Interviewer: How can an antibody grip a surface where small, nonpolar helical side chains lie beside charged groups that are costly to strip of water? That is the problem at this site on a DUF3168 domain-containing protein from Cohaesibacter.

The target sequence is: MALDTAKAQEALVIKLTDAAICDGRVYDFLPESSSSQKGAVGQVYPFCVLDDLRIEEDDVGRAQRDLLYQVVQVWTKAGGKAEAQQISDAIKALLHRLTLAVSDGQSLRIVWENTQVFNDADGRAYRGAMRFRIHHEEDC

The starting antibody Fv is: VH: EVQLQQSGAELVKPGASVKLSCKASGYTFTDYVMHWVKQRPGRGLEWIGRITPIIDMPKYNEKFKSKATLTVDKPSSTAYMQLSSLTSEDSAVYYCARLLVSPRSKDFYWGQGTTLTVSS VL: QAVVTQESALTTSPGETVTLTCRSSTGGESVLPEANWVQEKPDHLFTGLIGGASYRFPGVPARFSGSLIGNKAALTITGAQTEDEAIYFCALIEGTVWVFGGGTKLTVL

Modelled complex:
Amino acid sequence: MALDTAKAQEALVIKLTDAAICDGRVYDFLPESSSSQKGAVGQVYPFCVLDDLRIEEDDVGRAQRDLLYQVVQVWTKAGGKAEAQQISDAIKALLHRLTLAVSDGQSLRIVWENTQVFNDADGRAYRGAMRFRIHHEEDC
Amino acid sequence: EVQLQQSGAELVKPGASVKLSCKASGYTFTDYVMHWVKQRPGRGLEWIGRITPIIDMPKYNEKFKSKATLTVDKPSSTAYMQLSSLTSEDSAVYYCARLLVSPRSKDFYWGQGTTLTVSS
Amino acid sequence: QAVVTQESALTTSPGETVTLTCRSSTGGESVLPEANWVQEKPDHLFTGLIGGASYRFPGVPARFSGSLIGNKAALTITGAQTEDEAIYFCALIEGTVWVFGGGTKLTVL
Repeated sequence: MALDTAKAQEALVIKLTDAAICDGRVYDFLPESSSSQKGAVGQVYPFCVLDDLRIEEDDVGRAQRDLLYQVVQVWTKAGGKAEAQQISDAIKALLHRLTLAVSDGQSLRIVWENTQVFNDADGRAYRGAMRFRIHHEEDC
Repeated sequence: EVQLQQSGAELVKPGASVKLSCKASGYTFTDYVMHWVKQRPGRGLEWIGRITPIIDMPKYNEKFKSKATLTVDKPSSTAYMQLSSLTSEDSAVYYCARLLVSPRSKDFYWGQGTTLTVSS
Repeated sequence: QAVVTQESALTTSPGETVTLTCRSSTGGESVLPEANWVQEKPDHLFTGLIGGASYRFPGVPARFSGSLIGNKAALTITGAQTEDEAIYFCALIEGTVWVFGGGTKLTVL
């Protein structure tokens, strides 16, 4: 059975929000406060953004399996790289090797791949980018 | 069912320190942040701070940074608050709480409170 | 420093509609933080009522509703009952800091 990607991201958002990752500021879009396309003026830091899911279909047998790639971004300011790394470590601890329930008896097996921490282009913010590989599993 | 069981009442002298505890049960302790709140009669509620148990990371109300120290013990699912250099102004009821606002987290949970009396 | 201001006391009667308000004293005046409402009954019995300004927690009677009115958060009790006599706290979240109001004592005669 094919995975509903909206439900998969909702489950991820709930998991991170319940743990107060970035004080619950977890989004599936980059916040914008005006018609300008820049990061939100007045945006409260830190915050966490889930990038678009990438889906690969794994056609190997009796159960359909979807491979998903999820990038999770963490944005910090005053806390610097140290805060971005700490929040990334917390997200990893929550998600690595987790089997996360999704609606309708489906589940996600989540594996952390890497974390990179950058200065952002304007030099006043820091960003942790985390990459996860996700296998969709259906309960037998 | 979610329970936050706090330690018993304390009677202490000015200048001393005390460590209050909050044992969580009925849920995965590291999945949720723990808050601490002070209540004095006629003074309402004051937020002391919170701790993110998965990474043992506290954040404090500035008013309480030099007064309170928040820690956790993950194996026992217990949060702690140490209050130092006690004065009569520290006499209050102290609560641990899960103060989540997410609709999917269902509930708002408070501990029963610990009464601290600082008396010379 | 933010100060959250609530009415100190209000009196109503069974069946009446009463509205409690909550505002921040900071400049800017936008009620951007999501307001939370908590009820305290005797013996430190705390019940969460409203989160996210308007979300009613499960099990909370429908007569309780939350809203944002201008730069204030509001808790409305439509058809107050004698059991609603309690102290009501508003909490605003500013950044990573929670700020509680002084509480409103609601008397239902």

Designer: Every structure here, like every gain, loss or unchanged result, is a computational estimate rather than a measurement. HC and LC mark the antibody's heavy and light chains, numbered sequentially along each. Every candidate is built on and compared with the incumbent, the best design so far.

Interviewer: What does HC Arg104Leu do in CDR-H3?

Designer: It brings a predicted loss. The arginine rests against target Ile14, which might seem to suit leucine, but the candidate cannot be placed reliably on the target, so the cause is unclear.

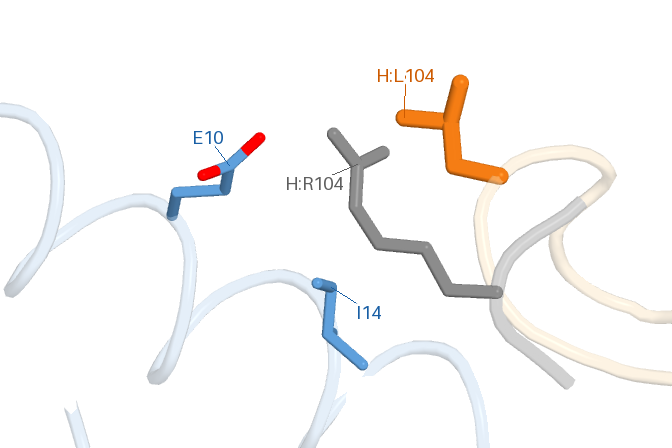
HC Arg104Leu with target Glu10 and Ile14, showing the old side chain in gray, the new in orange and target residues in blue. The close-ups each come from a single predicted structure, whose polar contacts are dashed; some don't hold up in repeat predictions, and the text doesn't count them.

Interviewer: And HC Leu100Tyr, in the same loop?

Designer: The calculation disfavors it. Leucine only grazes target Asp18, and with tyrosine the binding arrangement is uncertain. There may be too little room for a ring.

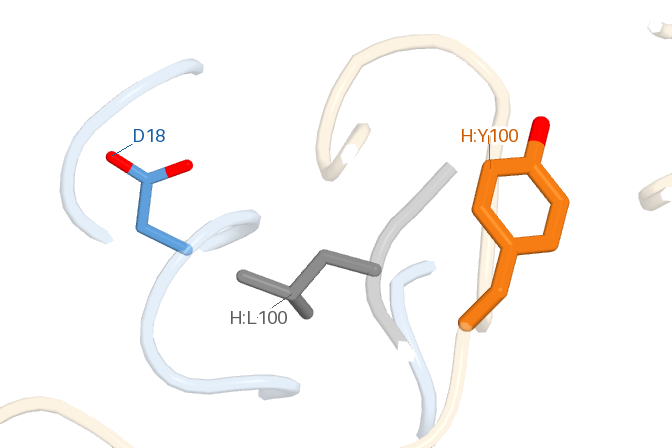
HC Leu100Tyr beside target Asp18.

Interviewer: What about HC Ser102Tyr?

Designer: It is predicted to be damaging. Serine just reaches target Thr17, while tyrosine yields no dependable model of the complex. Its rigid bulk may fit poorly.

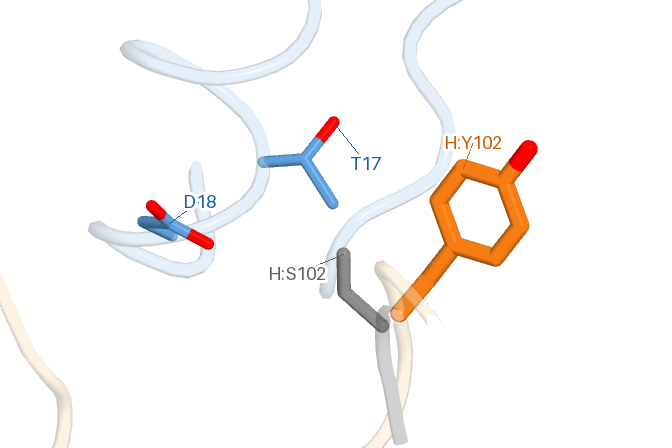
HC Ser102Tyr laid onto the earlier design's pose, with target Thr17 and Asp18.

Interviewer: How does HC Asp31Asn/Ile55Val fare?

Designer: It gives a large predicted loss, so the starting design remains the incumbent. HC Asp31 in CDR-H1 forms a salt bridge with target Lys15 and a backbone hydrogen bond with target Ala19, while HC Ile55 in CDR-H2 lies against target Ala90. Removing the charge or trimming the nonpolar side chain could each hurt, but the candidate's position is unresolved and neither mutation can be singled out.

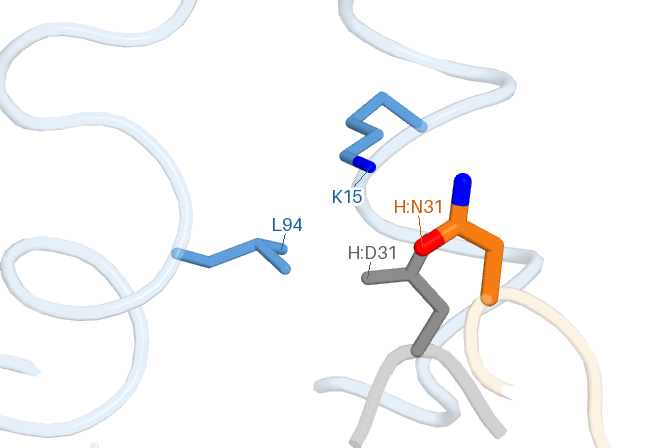
HC Asp31Asn with target Lys15 and Leu94.

Interviewer: What happens with HC Val33Ala in CDR-H1?

Designer: A large predicted gain makes it the incumbent. Valine sits against target Ala20, whereas alanine makes a backbone-to-backbone hydrogen bond with target Asp18, and HC Arg50 now meets target Ala20. The smaller side chain probably lets the two main chains approach closely enough to pair.

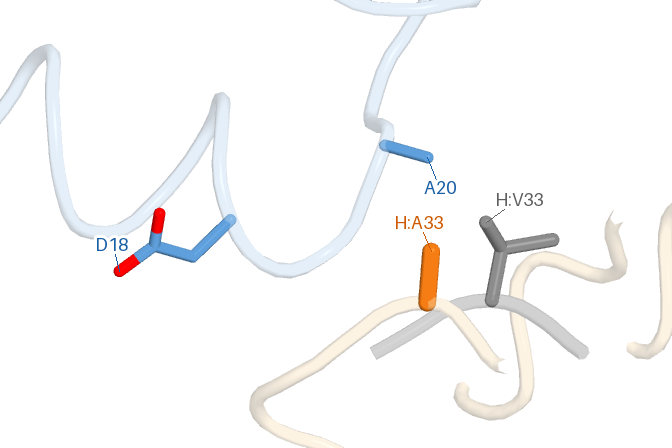
HC Val33Ala with target Asp18 and Ala20.

Interviewer: And next door, HC Tyr32Phe?

Designer: This is favored by the calculation and carried forward. Both rings lean on target Asp18, so the hydroxyl appears dispensable, and it may be costly to bury. HC Lys59 also gains a salt bridge with target Asp23, which could contribute.

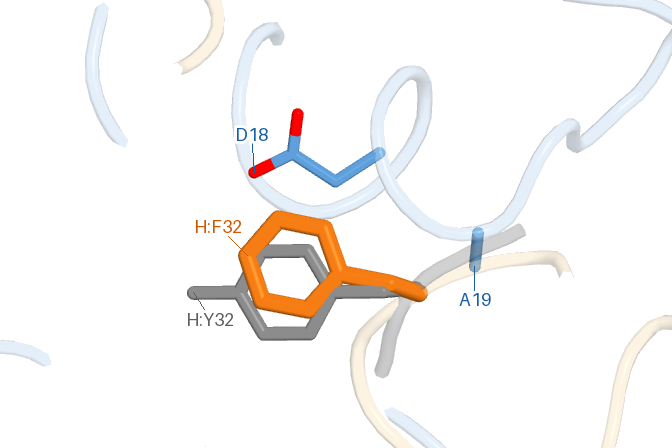
HC Tyr32Phe with target Asp18 and Ala19.

Interviewer: What comes of HC Met57Ile in CDR-H2?

Designer: A predicted loss, so methionine stays. Both side chains contact target Gln86, and the contacts do not explain the difference.

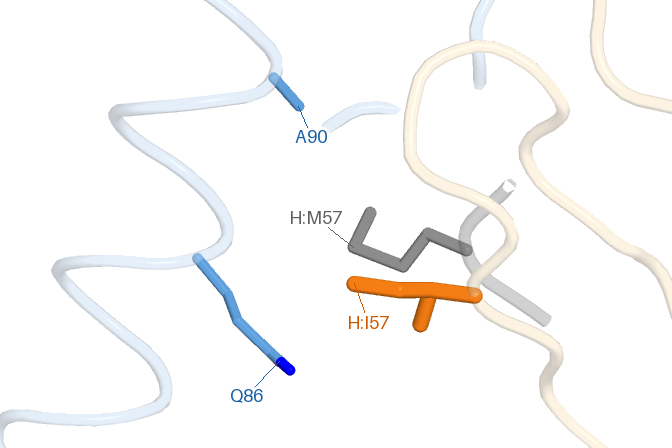
HC Met57Ile with target Gln86 and Ala90.

Interviewer: How does HC Arg104Leu behave on this incumbent?

Designer: Here it is predicted to be tolerated, with no advantage, and is not kept. Leucine preserves the contact with target Ile14 and adds one with target Glu10. Since the same mutation is disfavored in the starting design, its effect seems to depend on the rest of the interface.

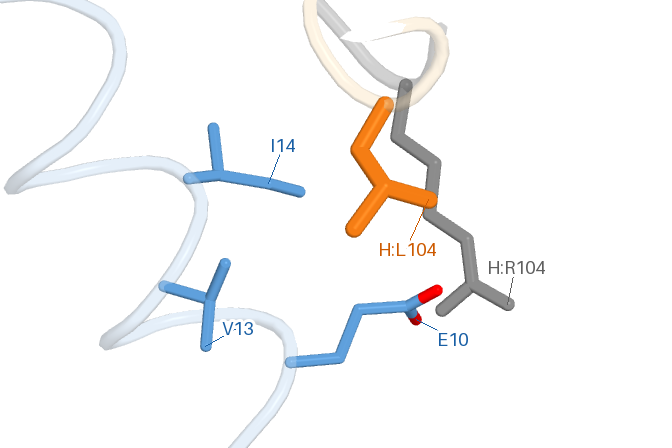
HC Arg104Leu with target Glu10, Val13 and Ile14.

Interviewer: What about HC Ala33Asn/Arg50Leu?

Designer: The calculation strongly disfavors the pair, and the incumbent stands. HC Ala33 has its backbone bond to target Asp18, and HC Arg50 in CDR-H2 touches target Ala20 while forming a salt bridge with target Asp23. No trustworthy arrangement emerges for the candidate. Crowding by asparagine, loss of the positive charge, or both could be responsible.

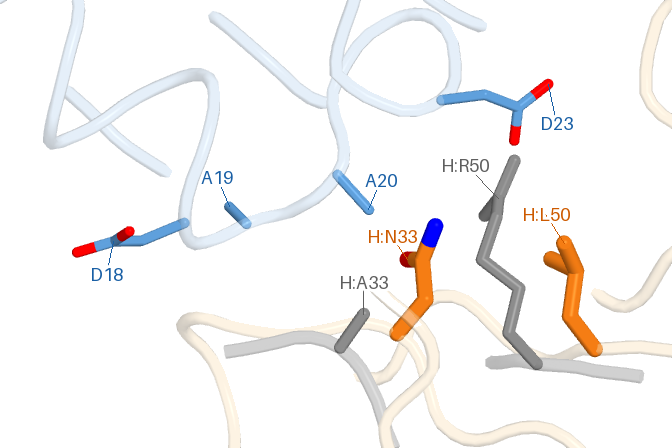
HC Ala33Asn/Arg50Leu with target Asp18, Ala19, Ala20 and Asp23.

Interviewer: And HC Asp31Ala/LC Thr26Trp?

Designer: That is predicted to be damaging and is set aside. Alanine keeps the backbone bond to target Ala19 but gives up the salt bridge to target Lys15, and HC Thr52 loses its own hydrogen bond to the target Ala19 backbone. Neither residue at LC position 26, in CDR-L1, engages the target consistently. The missing charge is a plausible cause, though it is not isolated.

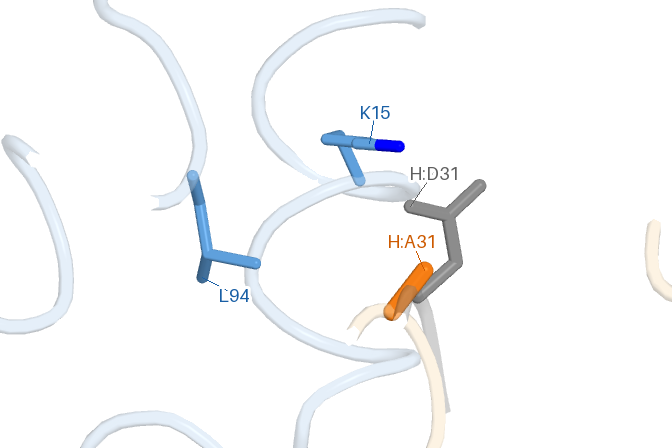
HC Asp31Ala with target Lys15 and Leu94.

Interviewer: What does HC Ile54Val/LC Glu29Ile do?

Designer: The prediction is essentially unchanged, so the incumbent stays. In CDR-H2, valine retains isoleucine's contacts with target Ala93 and Leu94 and adds target Ala90, while HC Ile55 reaches target Asp89. The CDR-L1 mutation removes a contact with target Lys38. These effects may cancel, or each may be small.

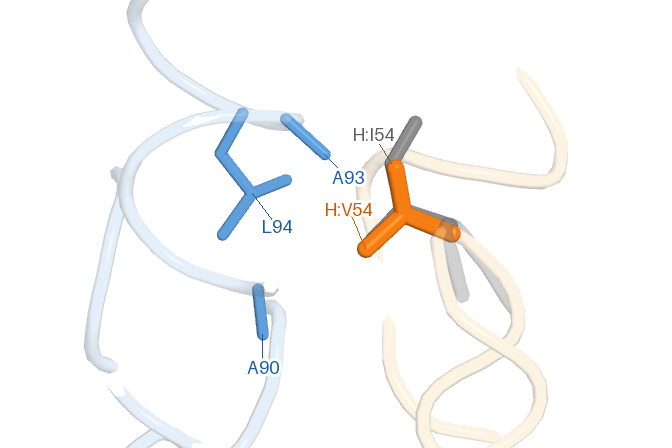
HC Ile54Val with target Ala90, Ala93 and Leu94.

Interviewer: How about HC Val101Leu in CDR-H3?

Designer: It earns a predicted gain and becomes the incumbent. Valine contacts target Thr17 and Gly24, whereas leucine settles against target Ala20. HC Thr52 also nestles there, moving its hydrogen bond from the backbone of target Ala19 to that of Ala20. HC Arg50 loses touch with target Ala20, and HC Ile55 with target Ala90. Leucine's longer reach may seat this target loop better.

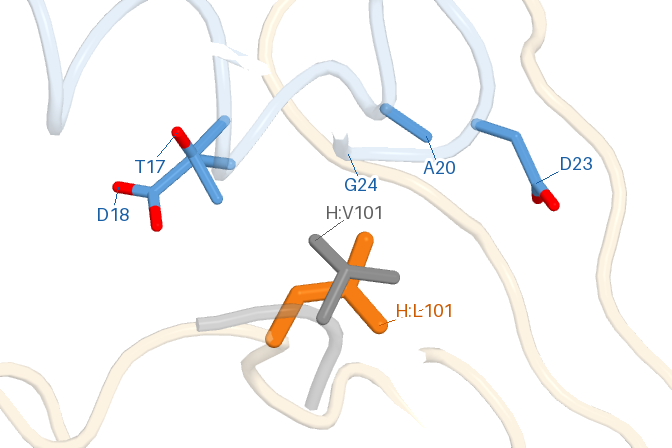
HC Val101Leu with target Thr17, Asp18, Ala20, Asp23 and Gly24.

Interviewer: And HC Met57Ile in this setting?

Designer: It is neutral in the calculation and is not adopted. Methionine now has no persistent target contact, isoleucine brushes target Gln86, and HC Ile55 regains target Ala90. With methionine already disengaged, there may be less to lose than before.

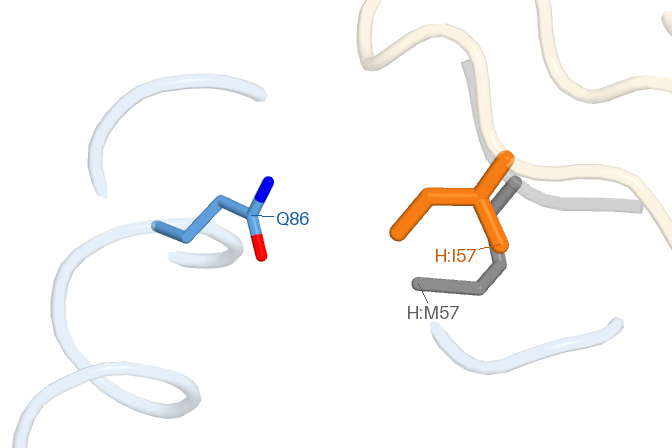
HC Met57Ile beside target Gln86.

Interviewer: What happens with HC Leu101Pro?

Designer: There is a predicted loss, so leucine remains. Proline gives up target Ala20 and only skims target Thr17, Asp23 and Gly24. HC Arg50, Thr52 and Ile55 return to the contacts they make when valine is present. That supports the idea that leucine's reach matters, although proline may also constrain the loop.

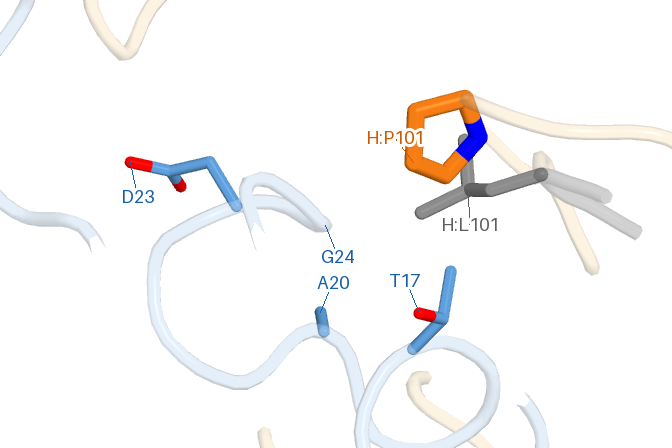
HC Leu101Pro with target Thr17, Ala20, Asp23 and Gly24.

Interviewer: How does HC Thr52Ser/Ser102Leu fare?

Designer: It is predicted to be advantageous and takes over as incumbent. In CDR-H2, serine bonds to the backbone of target Ala19, replacing threonine's contacts with target Ala20. In CDR-H3, leucine turns a glancing touch on target Thr17 into packing against both Thr17 and Ile14, perhaps fitting where tyrosine's ring does not. HC Arg50 gains a hydrogen bond to the target Asp23 backbone, HC Ile55 gains target Ile87 and Ala90, and HC Arg104 loses a salt bridge with target Glu10. Neither mutation can take the credit alone.

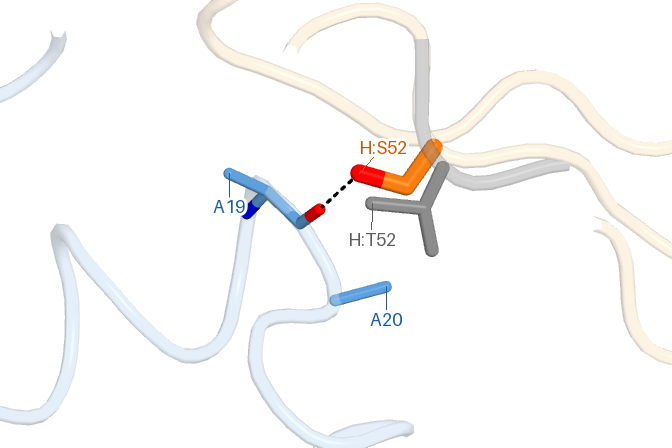
HC Thr52Ser with target Ala19 and Ala20.

Interviewer: And HC Ile55Gln?

Designer: It is predicted to be tolerated without a gain, so isoleucine stays. Isoleucine lies against target Gln86, Ile87 and Ala90. Glutamine contacts target Ile21 and Ala90, bonds to the backbones of target Ala20 and Cys22, and bonds through its own backbone to target Gln86. HC Met57 also picks up target Gln86 and Ile87. The new hydrogen bonds may only repay the cost of taking an amide out of water.

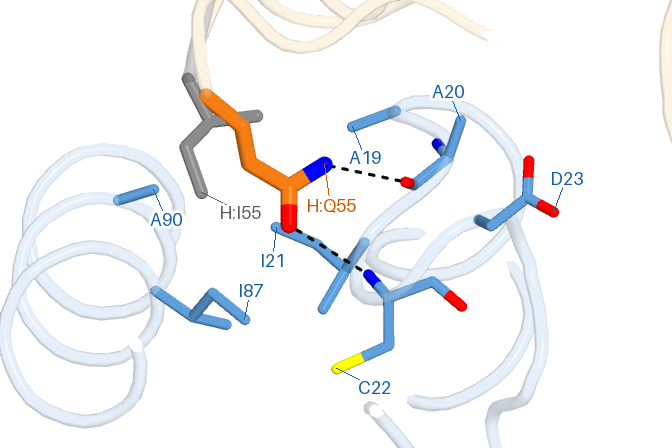
HC Ile55Gln with target Ala19 through Asp23, Ile87 and Ala90.

Interviewer: Which design is best overall?

Designer: The one carrying HC Tyr32Phe/Val33Ala/Thr52Ser/Val101Leu/Ser102Leu, which shows a large predicted gain over the start and a confidently modelled interface.

Its sequence is: VH: EVQLQQSGAELVKPGASVKLSCKASGYTFTDFAMHWVKQRPGRGLEWIGRISPIIDMPKYNEKFKSKATLTVDKPSSTAYMQLSSLTSEDSAVYYCARLLLLPRSKDFYWGQGTTLTVSS VL: QAVVTQESALTTSPGETVTLTCRSSTGGESVLPEANWVQEKPDHLFTGLIGGASYRFPGVPARFSGSLIGNKAALTITGAQTEDEAIYFCALIEGTVWVFGGGTKLTVL

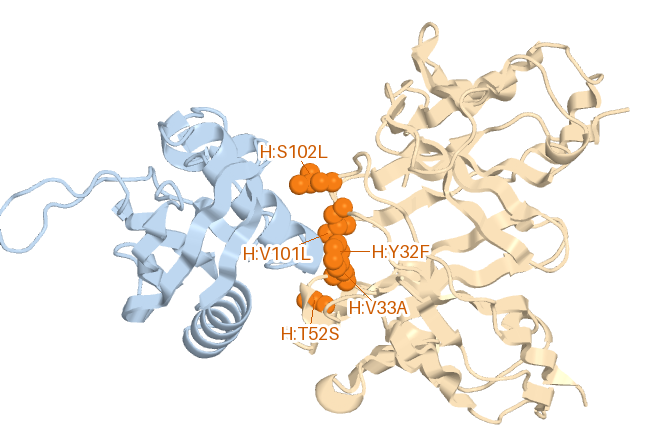
The whole final complex, with the target in pale blue, the binder in pale orange and side chains that differ from the start as orange spheres.

Interviewer: So what does this target want from a binder?

Designer: The predictions favor close backbone pairing with target Asp18 and Ala19, with a small residue at HC 33 and phenylalanine at HC 32. Complementary charges surround that pairing: HC Asp31 for target Lys15, and HC Arg50 and Lys59 for target Asp23, which also takes a hydrogen bond from LC Thr96. HC Arg104 ends up paired with target Asp18, though the value of that arginine, like that of HC Met57, varies with context.

They also favor aliphatic side chains against the helices. Leucines at HC 101 and 102, the latter introduced alongside HC Ser52, together cover target Ile14 and Thr17. HC Ile54 and Ile55 cover the target face from Gln86 to Leu94, with some tolerance for substitution.

The calculations argue against tyrosine at HC 100 or 102, at least in the starting design, and against proline at HC 101. On evidence from paired mutations only, they also discourage enlarging HC Ala33 or removing the charge of HC Asp31 or Arg50.